Interviewer: The target is an endonuclease/exonuclease/phosphatase domain-containing protein from Ancylostoma, possibly just one domain of it. What chemical problem does the site pose for a nanobody?

Designer: It mixes exposed strand backbone and hydrophobic side chains with charges of both signs. A binder has to cover the greasy parts while supplying partners for the polar groups it buries. All structures and effects on binding here are computed rather than measured, and may be mistaken.

Interviewer: Both chains are numbered sequentially, with no antibody scheme.

The target is: MMTICTFNARTLASEASIEDLMVQARKIRYDVIGLTETRRHRPLNATFDTGEELFLGTCDSRGVGGVGVLVNTNLAMNIDSFEQLTTRIGRLRLRRCGSMLFLTVFVA

The starting nanobody is: QVQLQESGGGLVQAGGSLRVSCAASGRTSSRDAYAWFRQAPGKEREFLAAMNYRGRASYGDSVRGRFTISRDYAKNSVDLQLDGLRPEDTAVYYCAALSGRYTTTNEEYYDYWGQGTQVTVSS

Predicted starting complex, target first:
């Protein structure tokens, strides 16, 4: 069973806000956290020391929107791709072990 | 505050191997993450590999399986072993460091950079 959460970040534009996200995420049980209102002007694809993968897309020119995902360590090897479709919609594709099938998670 | 010095570049024939090293000095932290990038003439800088302070390595798609990042604790260095070299691997190879608990493929997040070492692969 896969646990998927959503979280309105209000901003992930600073290193401090990213650290706060990680502290809170590590207190809960999750496999994937969808992130909204990240408000970043530059994308970030980060791998944390404990193996979590963070993908942050960008906001629009006015600083509105931005989406991302945080994938826990247990699924990091299953990540196929993350794509920001719009400033408000992201798509994470996960490979199933030993299968040609994908699981697709949308963030909005 | 952190100084990075690359070494080990040079000329090598296609199919050959080379090891480049990145020595870190100054006010280093045990939690610093290190990465290697390269830049060929006329191209943007490309992520190659990174290693966090726990020894977790990650690799760019173009070099996965050919390049190996490692730490040499005796030398306080982060090394990149370049195997199966091709002429398109010709570039300046840069070491970079980030104070933090993650590595990234995005070059703009690295705080410290070395001057680079030239690797030239002849056919």
């Amino acid at each position: 069973m896969m646990t998927i959460c959503t979280f309105n970040a209000r901003t992930l534009a600073s290193e401090a806000s990213i650290e706060d996200l990680m502290v809170q995420a590590r207190k809960i049980r999750y496999d994937v956290i969808g992130l909204t209102e990240t408000r970043r002007h530059r994308p970030l694809n980060a791998t944390f020391d404990t193996g979590e993968e963070l993908f942050l897309g960008t906001c629009d020119s006015r600083g509105v929107g931005g989406v991302g995902v945080l994938v826990n360590t247990n699924l990091a090897m299953n990540i196929d791709s993350f794509e920001q479709l719009t400033t408000r919609i992201g798509r994470l594709r996960l490979r199933r072990c030993g299968s040609m099938l994908f699981l697709t998670v949308f963030v909005a | 505050q952190v100084q990075l010095q690359e070494s080990g570049g040079g000329l090598v024939q296609a199919g050959g191997s080379l090891r480049v090293s990145c020595a870190a000095s100054g006010r280093t932290s045990s939690r610093d993450a290190y990465a290697w990038f390269r830049q060929a003439p006329g191209k943007e800088r490309e992520f190659l590999a990174a290693m966090n302070y726990r020894g977790r390595a990650s690799y760019g798609d173009s070099v996965r399986g050919r390049f190996t990042i490692s730490r040499d604790y005796a030398k306080n260095s982060v090394d990149l072993q370049l195997d199966g070299l091709r002429p398109e691997d010709t570039a300046v190879y840069y070491c970079a460091a980030l104070s933090g608990r993650y590595t990234t493929t995005n070059e703009e997040y690295y705080d410290y950079w070395g001057q680079g070492t030239q690797v030239t692969v002849s056919s």

What does the first trial, Y102I in the binder's CDR3, do?

Designer: It scores far below the start. The binder's Y102 hydrogen-bonds to target E15 and lies against L44, A46 and F48. Isoleucine has neither ring nor hydroxyl, and the variant has no reliable pose, so any explanation is inferred from the old contacts.

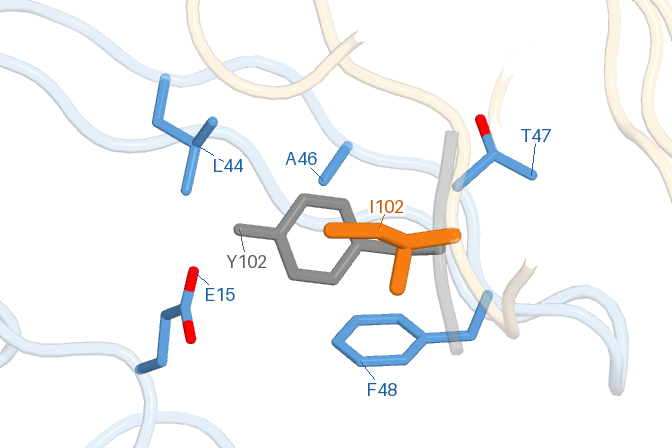
Y102I near target E15, L44, A46 and F48, with the old side chain gray, the new one orange and target residues blue. Each close-up shows one of several predicted models, with close polar atoms joined by dashes; only those that persist from model to model count as bonds in the text.

Interviewer: What about R54Y in CDR2 with R101Y in CDR3?

Designer: The pair scores below the start, with an uncertain pose. Binder R54 forms a salt bridge with target D49, which tyrosine cannot replace, while R101 bonds to D49 backbone to backbone. Lost charge may matter, but neither substitution is isolated.

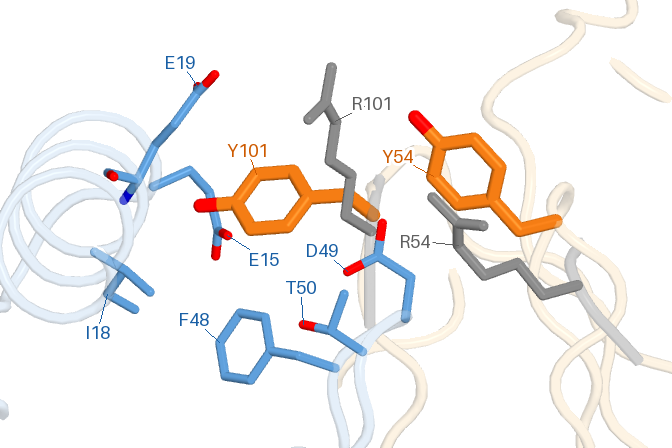
R54Y and R101Y with target E15, E19, D49 and T50.

Interviewer: And T104R with Y109F, both in CDR3?

Designer: This scores far below the start. Binder T104 touches target L44 and bonds to the N45 backbone. Binder Y109 hydrogen-bonds to target R40 and the backbone of R42 and P43. No dependable pose emerges, but arginine could crowd the strand, and phenylalanine lacks the bonding hydroxyl.

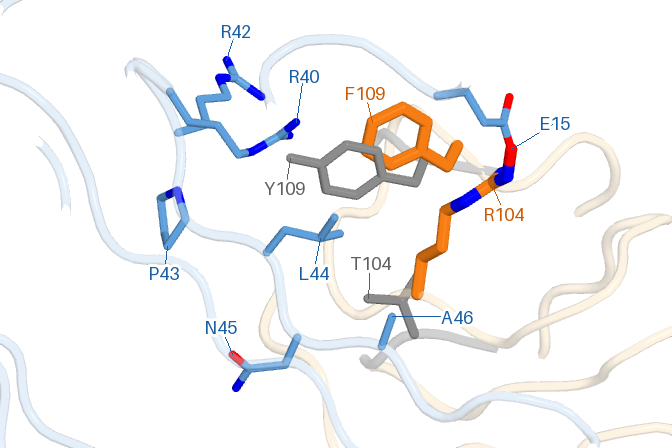
T104R and Y109F beside target R40, R42, P43, L44 and N45.

Interviewer: How does Y102G fare?

Designer: Far below the start, without a settled pose. Glycine leaves nothing to cover target L44, A46 and F48 or reach E15, and may loosen the loop.

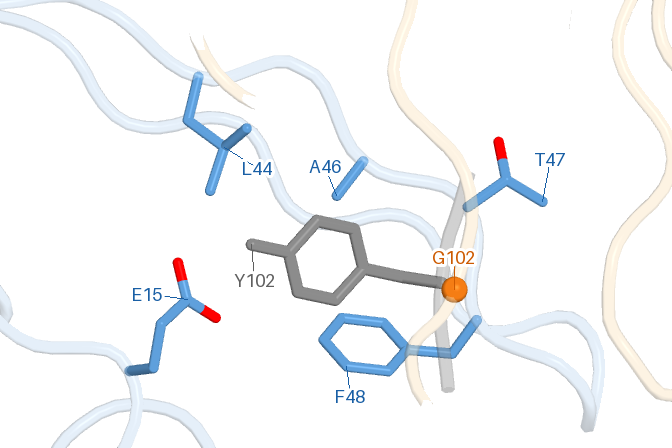
Y102G laid onto the earlier pose, with target E15, L44, A46 and F48.

Interviewer: Suppose Y53M in CDR2 comes with T103Y in CDR3?

Designer: Together they score below the start. Binder Y53 touches and hydrogen-bonds to target D49, while T103 pairs its backbone with target T47. Tyrosine could keep that pairing in principle, but the pose is unreliable and the cause unclear.

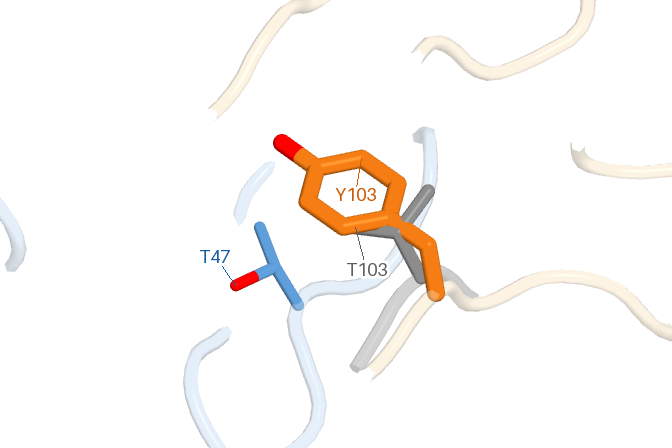
T103Y beside target T47.

Interviewer: What happens with Y102F?

Designer: It scores below the start, though less severely than isoleucine or glycine. Its placement is uncertain too. The ordering suggests that the ring helps by covering the hydrophobic patch, and that the hydroxyl bonding to target E15 adds something of its own.

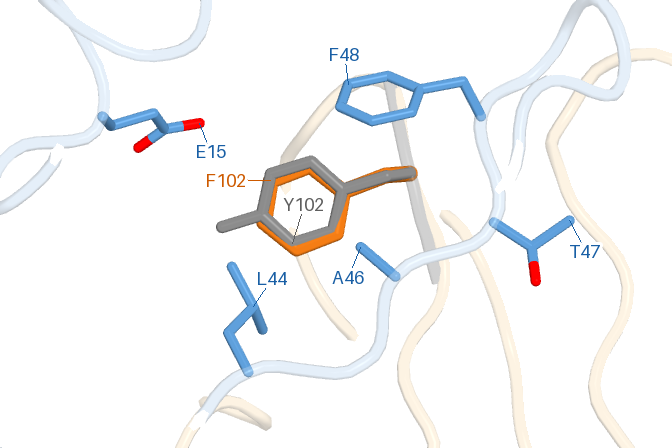
Y102F with target E15, L44, A46 and F48.

Interviewer: And Y53F with Y109F?

Designer: That trial scores far below the start and gives no trustworthy pose. It removes the hydroxyls facing target D49 and the loop around R40. Y109F is now common to two large drops, which makes it suspect, though it never appears alone.

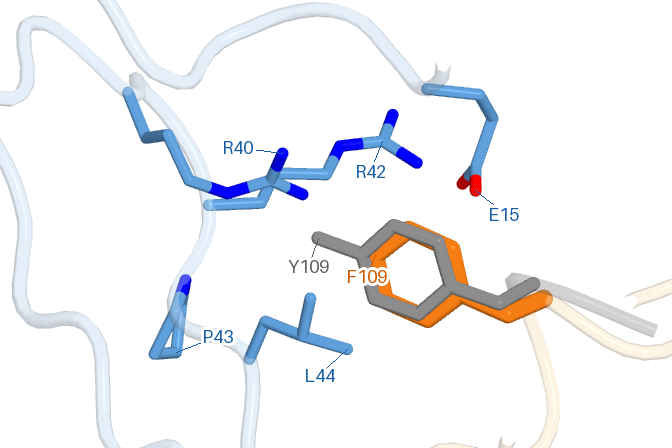
Y109F near target R40, R42, P43 and L44.

Interviewer: What does Y53N do by itself?

Designer: It scores about level with the start and is not kept. Asparagine only grazes target D49. Meanwhile, binder R101 gains a salt bridge to target E19, and binder N106 shifts its bond from the N45 backbone to that of P43. Tyrosine seems dispensable here, perhaps because other contacts compensate.

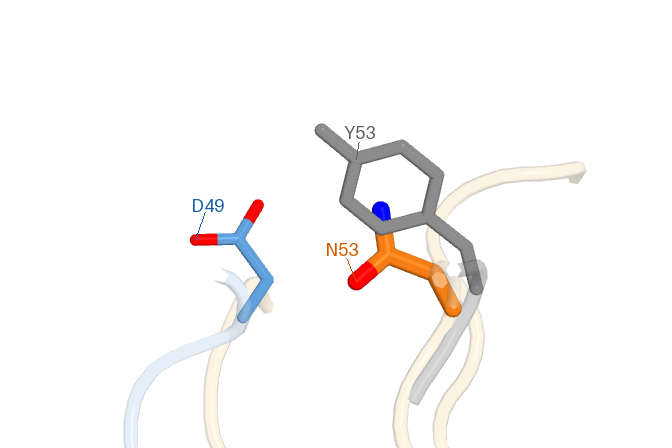
Y53N beside target D49.

Interviewer: How about T103H with E108W in CDR3?

Designer: This scores above the start and becomes the best design so far. Binder H103 keeps the backbone pairing with target T47 and now packs against it too. Where E108 touched only target R42, tryptophan rests on R42 and P43 and hydrogen-bonds to the P43 backbone. Flat rings suit arginine and proline surfaces, so broader coverage may explain the gain, but the substitutions share the credit.

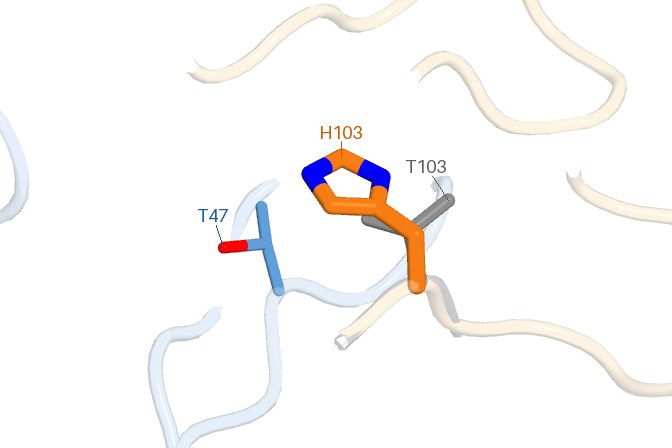
T103H beside target T47.

Interviewer: With those carried forward, what does N106T do in CDR3?

Designer: It scores far below the best design so far. Binder N106 lies against target L44 and bonds to the N45 backbone. The new pose is unresolved, but shorter, branched threonine may be unable to reproduce the amide's geometry.

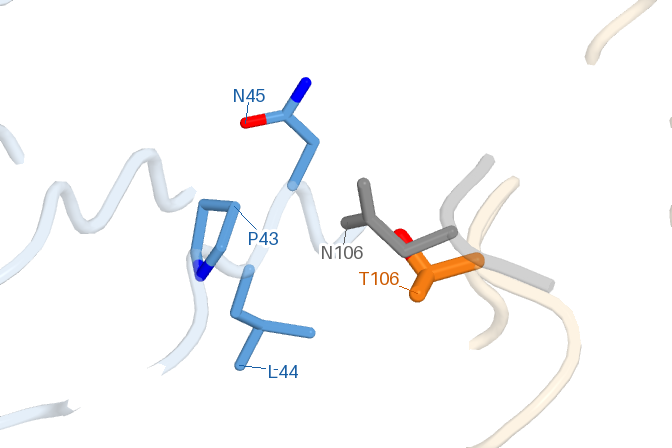
N106T with target P43, L44 and N45.

Interviewer: And N52G in CDR2?

Designer: That scores above the best design so far and replaces it. Asparagine packed against target D49, which glycine hardly reaches. However, the backbones of binder Y53 and R54 now hydrogen-bond to D49, and binder R56 packs against it. Removing the side chain probably lets the loop settle around the aspartate.

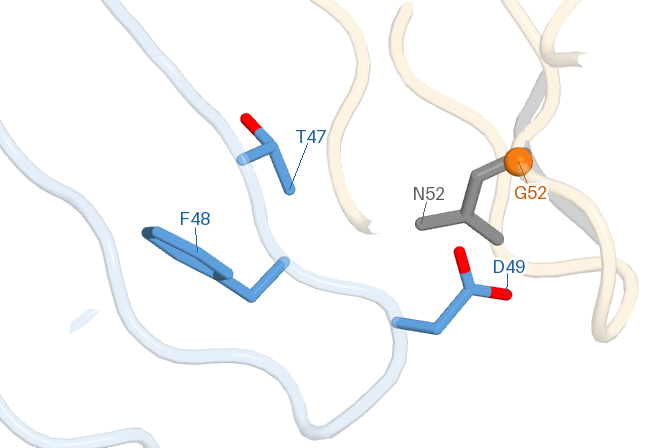
N52G near target T47, F48 and D49.

Interviewer: From there, what about R56L in CDR2 with T104L?

Designer: They score far below the best design so far, with no credible pose. Binder R56 lies against target D49 and G51 and bonds to the D49 backbone, while T104 bonds to the N45 backbone. Leucine side chains cannot hydrogen-bond, so either loss could be responsible.

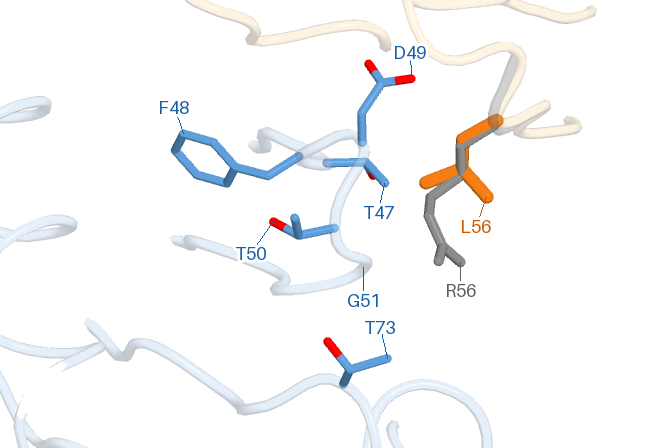
R56L laid onto the earlier pose, with target T47, D49, T50 and G51.

Interviewer: What does R54K do?

Designer: It scores roughly even with the best design so far, so arginine stays. Both residues pack against target D49 and bond to it through their own backbone, which apparently makes the side chain's tip less important.

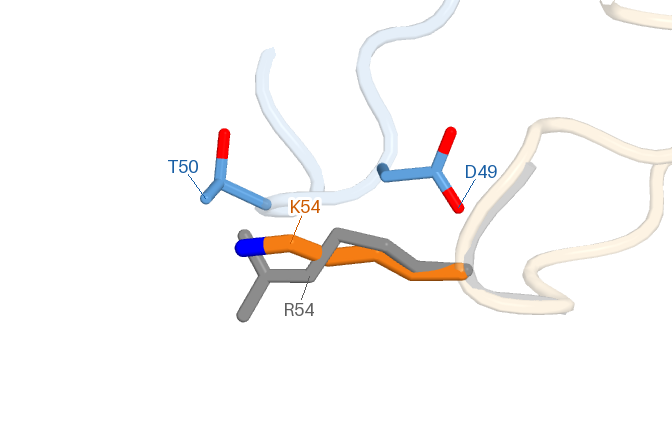
R54K with target D49 and T50.

Interviewer: And L98K in CDR3?

Designer: It scores above the best design so far and is carried forward. Neither leucine nor lysine contacts the target steadily. Elsewhere, binder S58 gains a hydrogen bond to target T47, while R54 loses its backbone bond to D49 and R56 its packing there. The effect may be indirect, and the contacts do not explain it.

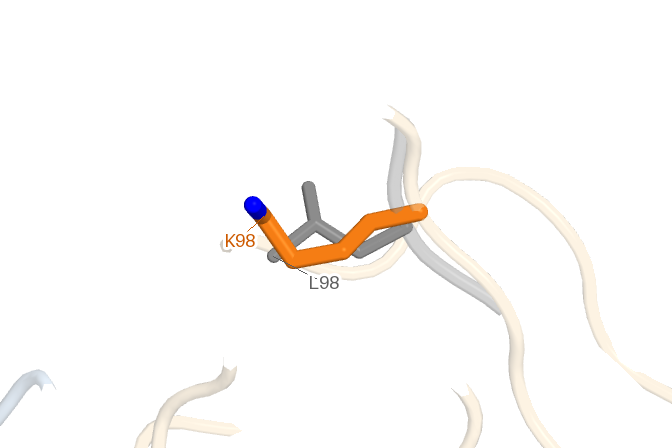
L98K, with no target residue close enough to draw.

Interviewer: How does Y102P with Y109H turn out?

Designer: The combination scores far below the best design so far and cannot be placed reliably. Proline removes the ring and hydroxyl facing target L44, F48 and E15, and constrains the backbone. Histidine may be too short for tyrosine's bonds around target R40. Their separate costs are unknown.

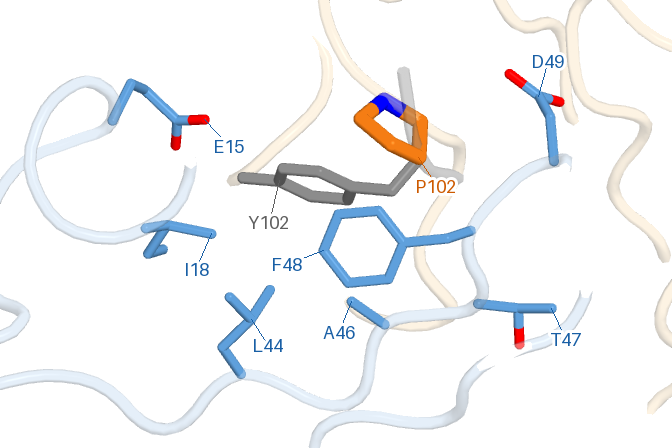
Y102P laid onto the earlier pose, with target E15, L44, A46 and F48.

Interviewer: What about R101K?

Designer: It scores on a par with the best design so far and is not adopted. The backbone bond to target D49 persists, as does the positive charge.

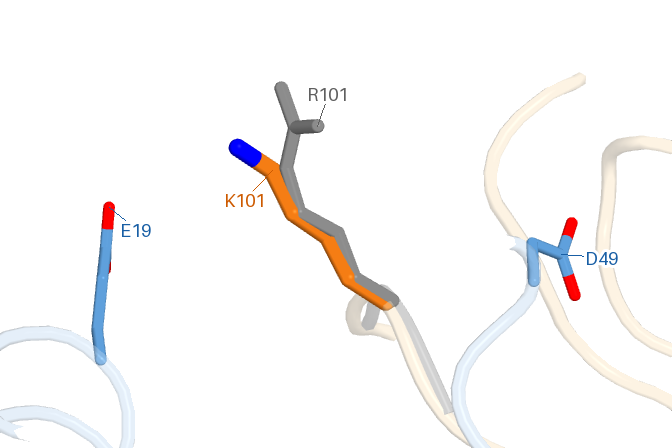
R101K with target E19 and D49.

Interviewer: Which design is best overall?

Designer: The one carrying N52G, L98K, T103H and E108W. It scores far above the start, with a confidently predicted interface.

Its sequence is: QVQLQESGGGLVQAGGSLRVSCAASGRTSSRDAYAWFRQAPGKEREFLAAMGYRGRASYGDSVRGRFTISRDYAKNSVDLQLDGLRPEDTAVYYCAAKSGRYHTTNEWYYDYWGQGTQVTVSS

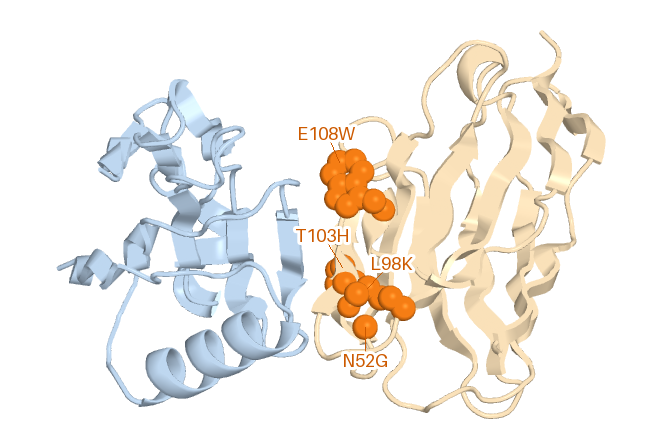
The final complex, with the target pale blue, the binder pale orange and side chains that differ from the start as orange spheres.

Interviewer: So what does this target want from a binder?

Designer: The predictions favor a CDR3 that follows the target strand, with binder positions 101, 103 and 105 pairing backbones with target D49, T47 and N45. They favor tyrosine at 102, covering the hydrophobic patch while reaching target E15, and asparagine at 106 for the N45 backbone. Histidine at 103 and tryptophan at 108 are favored as a pair. Glycine at 52 seems to make room around target D49, and lysine at 98 helps for unclear reasons.

Lysine can replace arginine at binder 54 or 101, and the starting design tolerates asparagine at 53. The predictions argue against replacing Y102 or putting threonine at 106. They also favor keeping the hydrogen-bonding side chains of binder R56, T104 and Y109, although that evidence comes only from paired substitutions.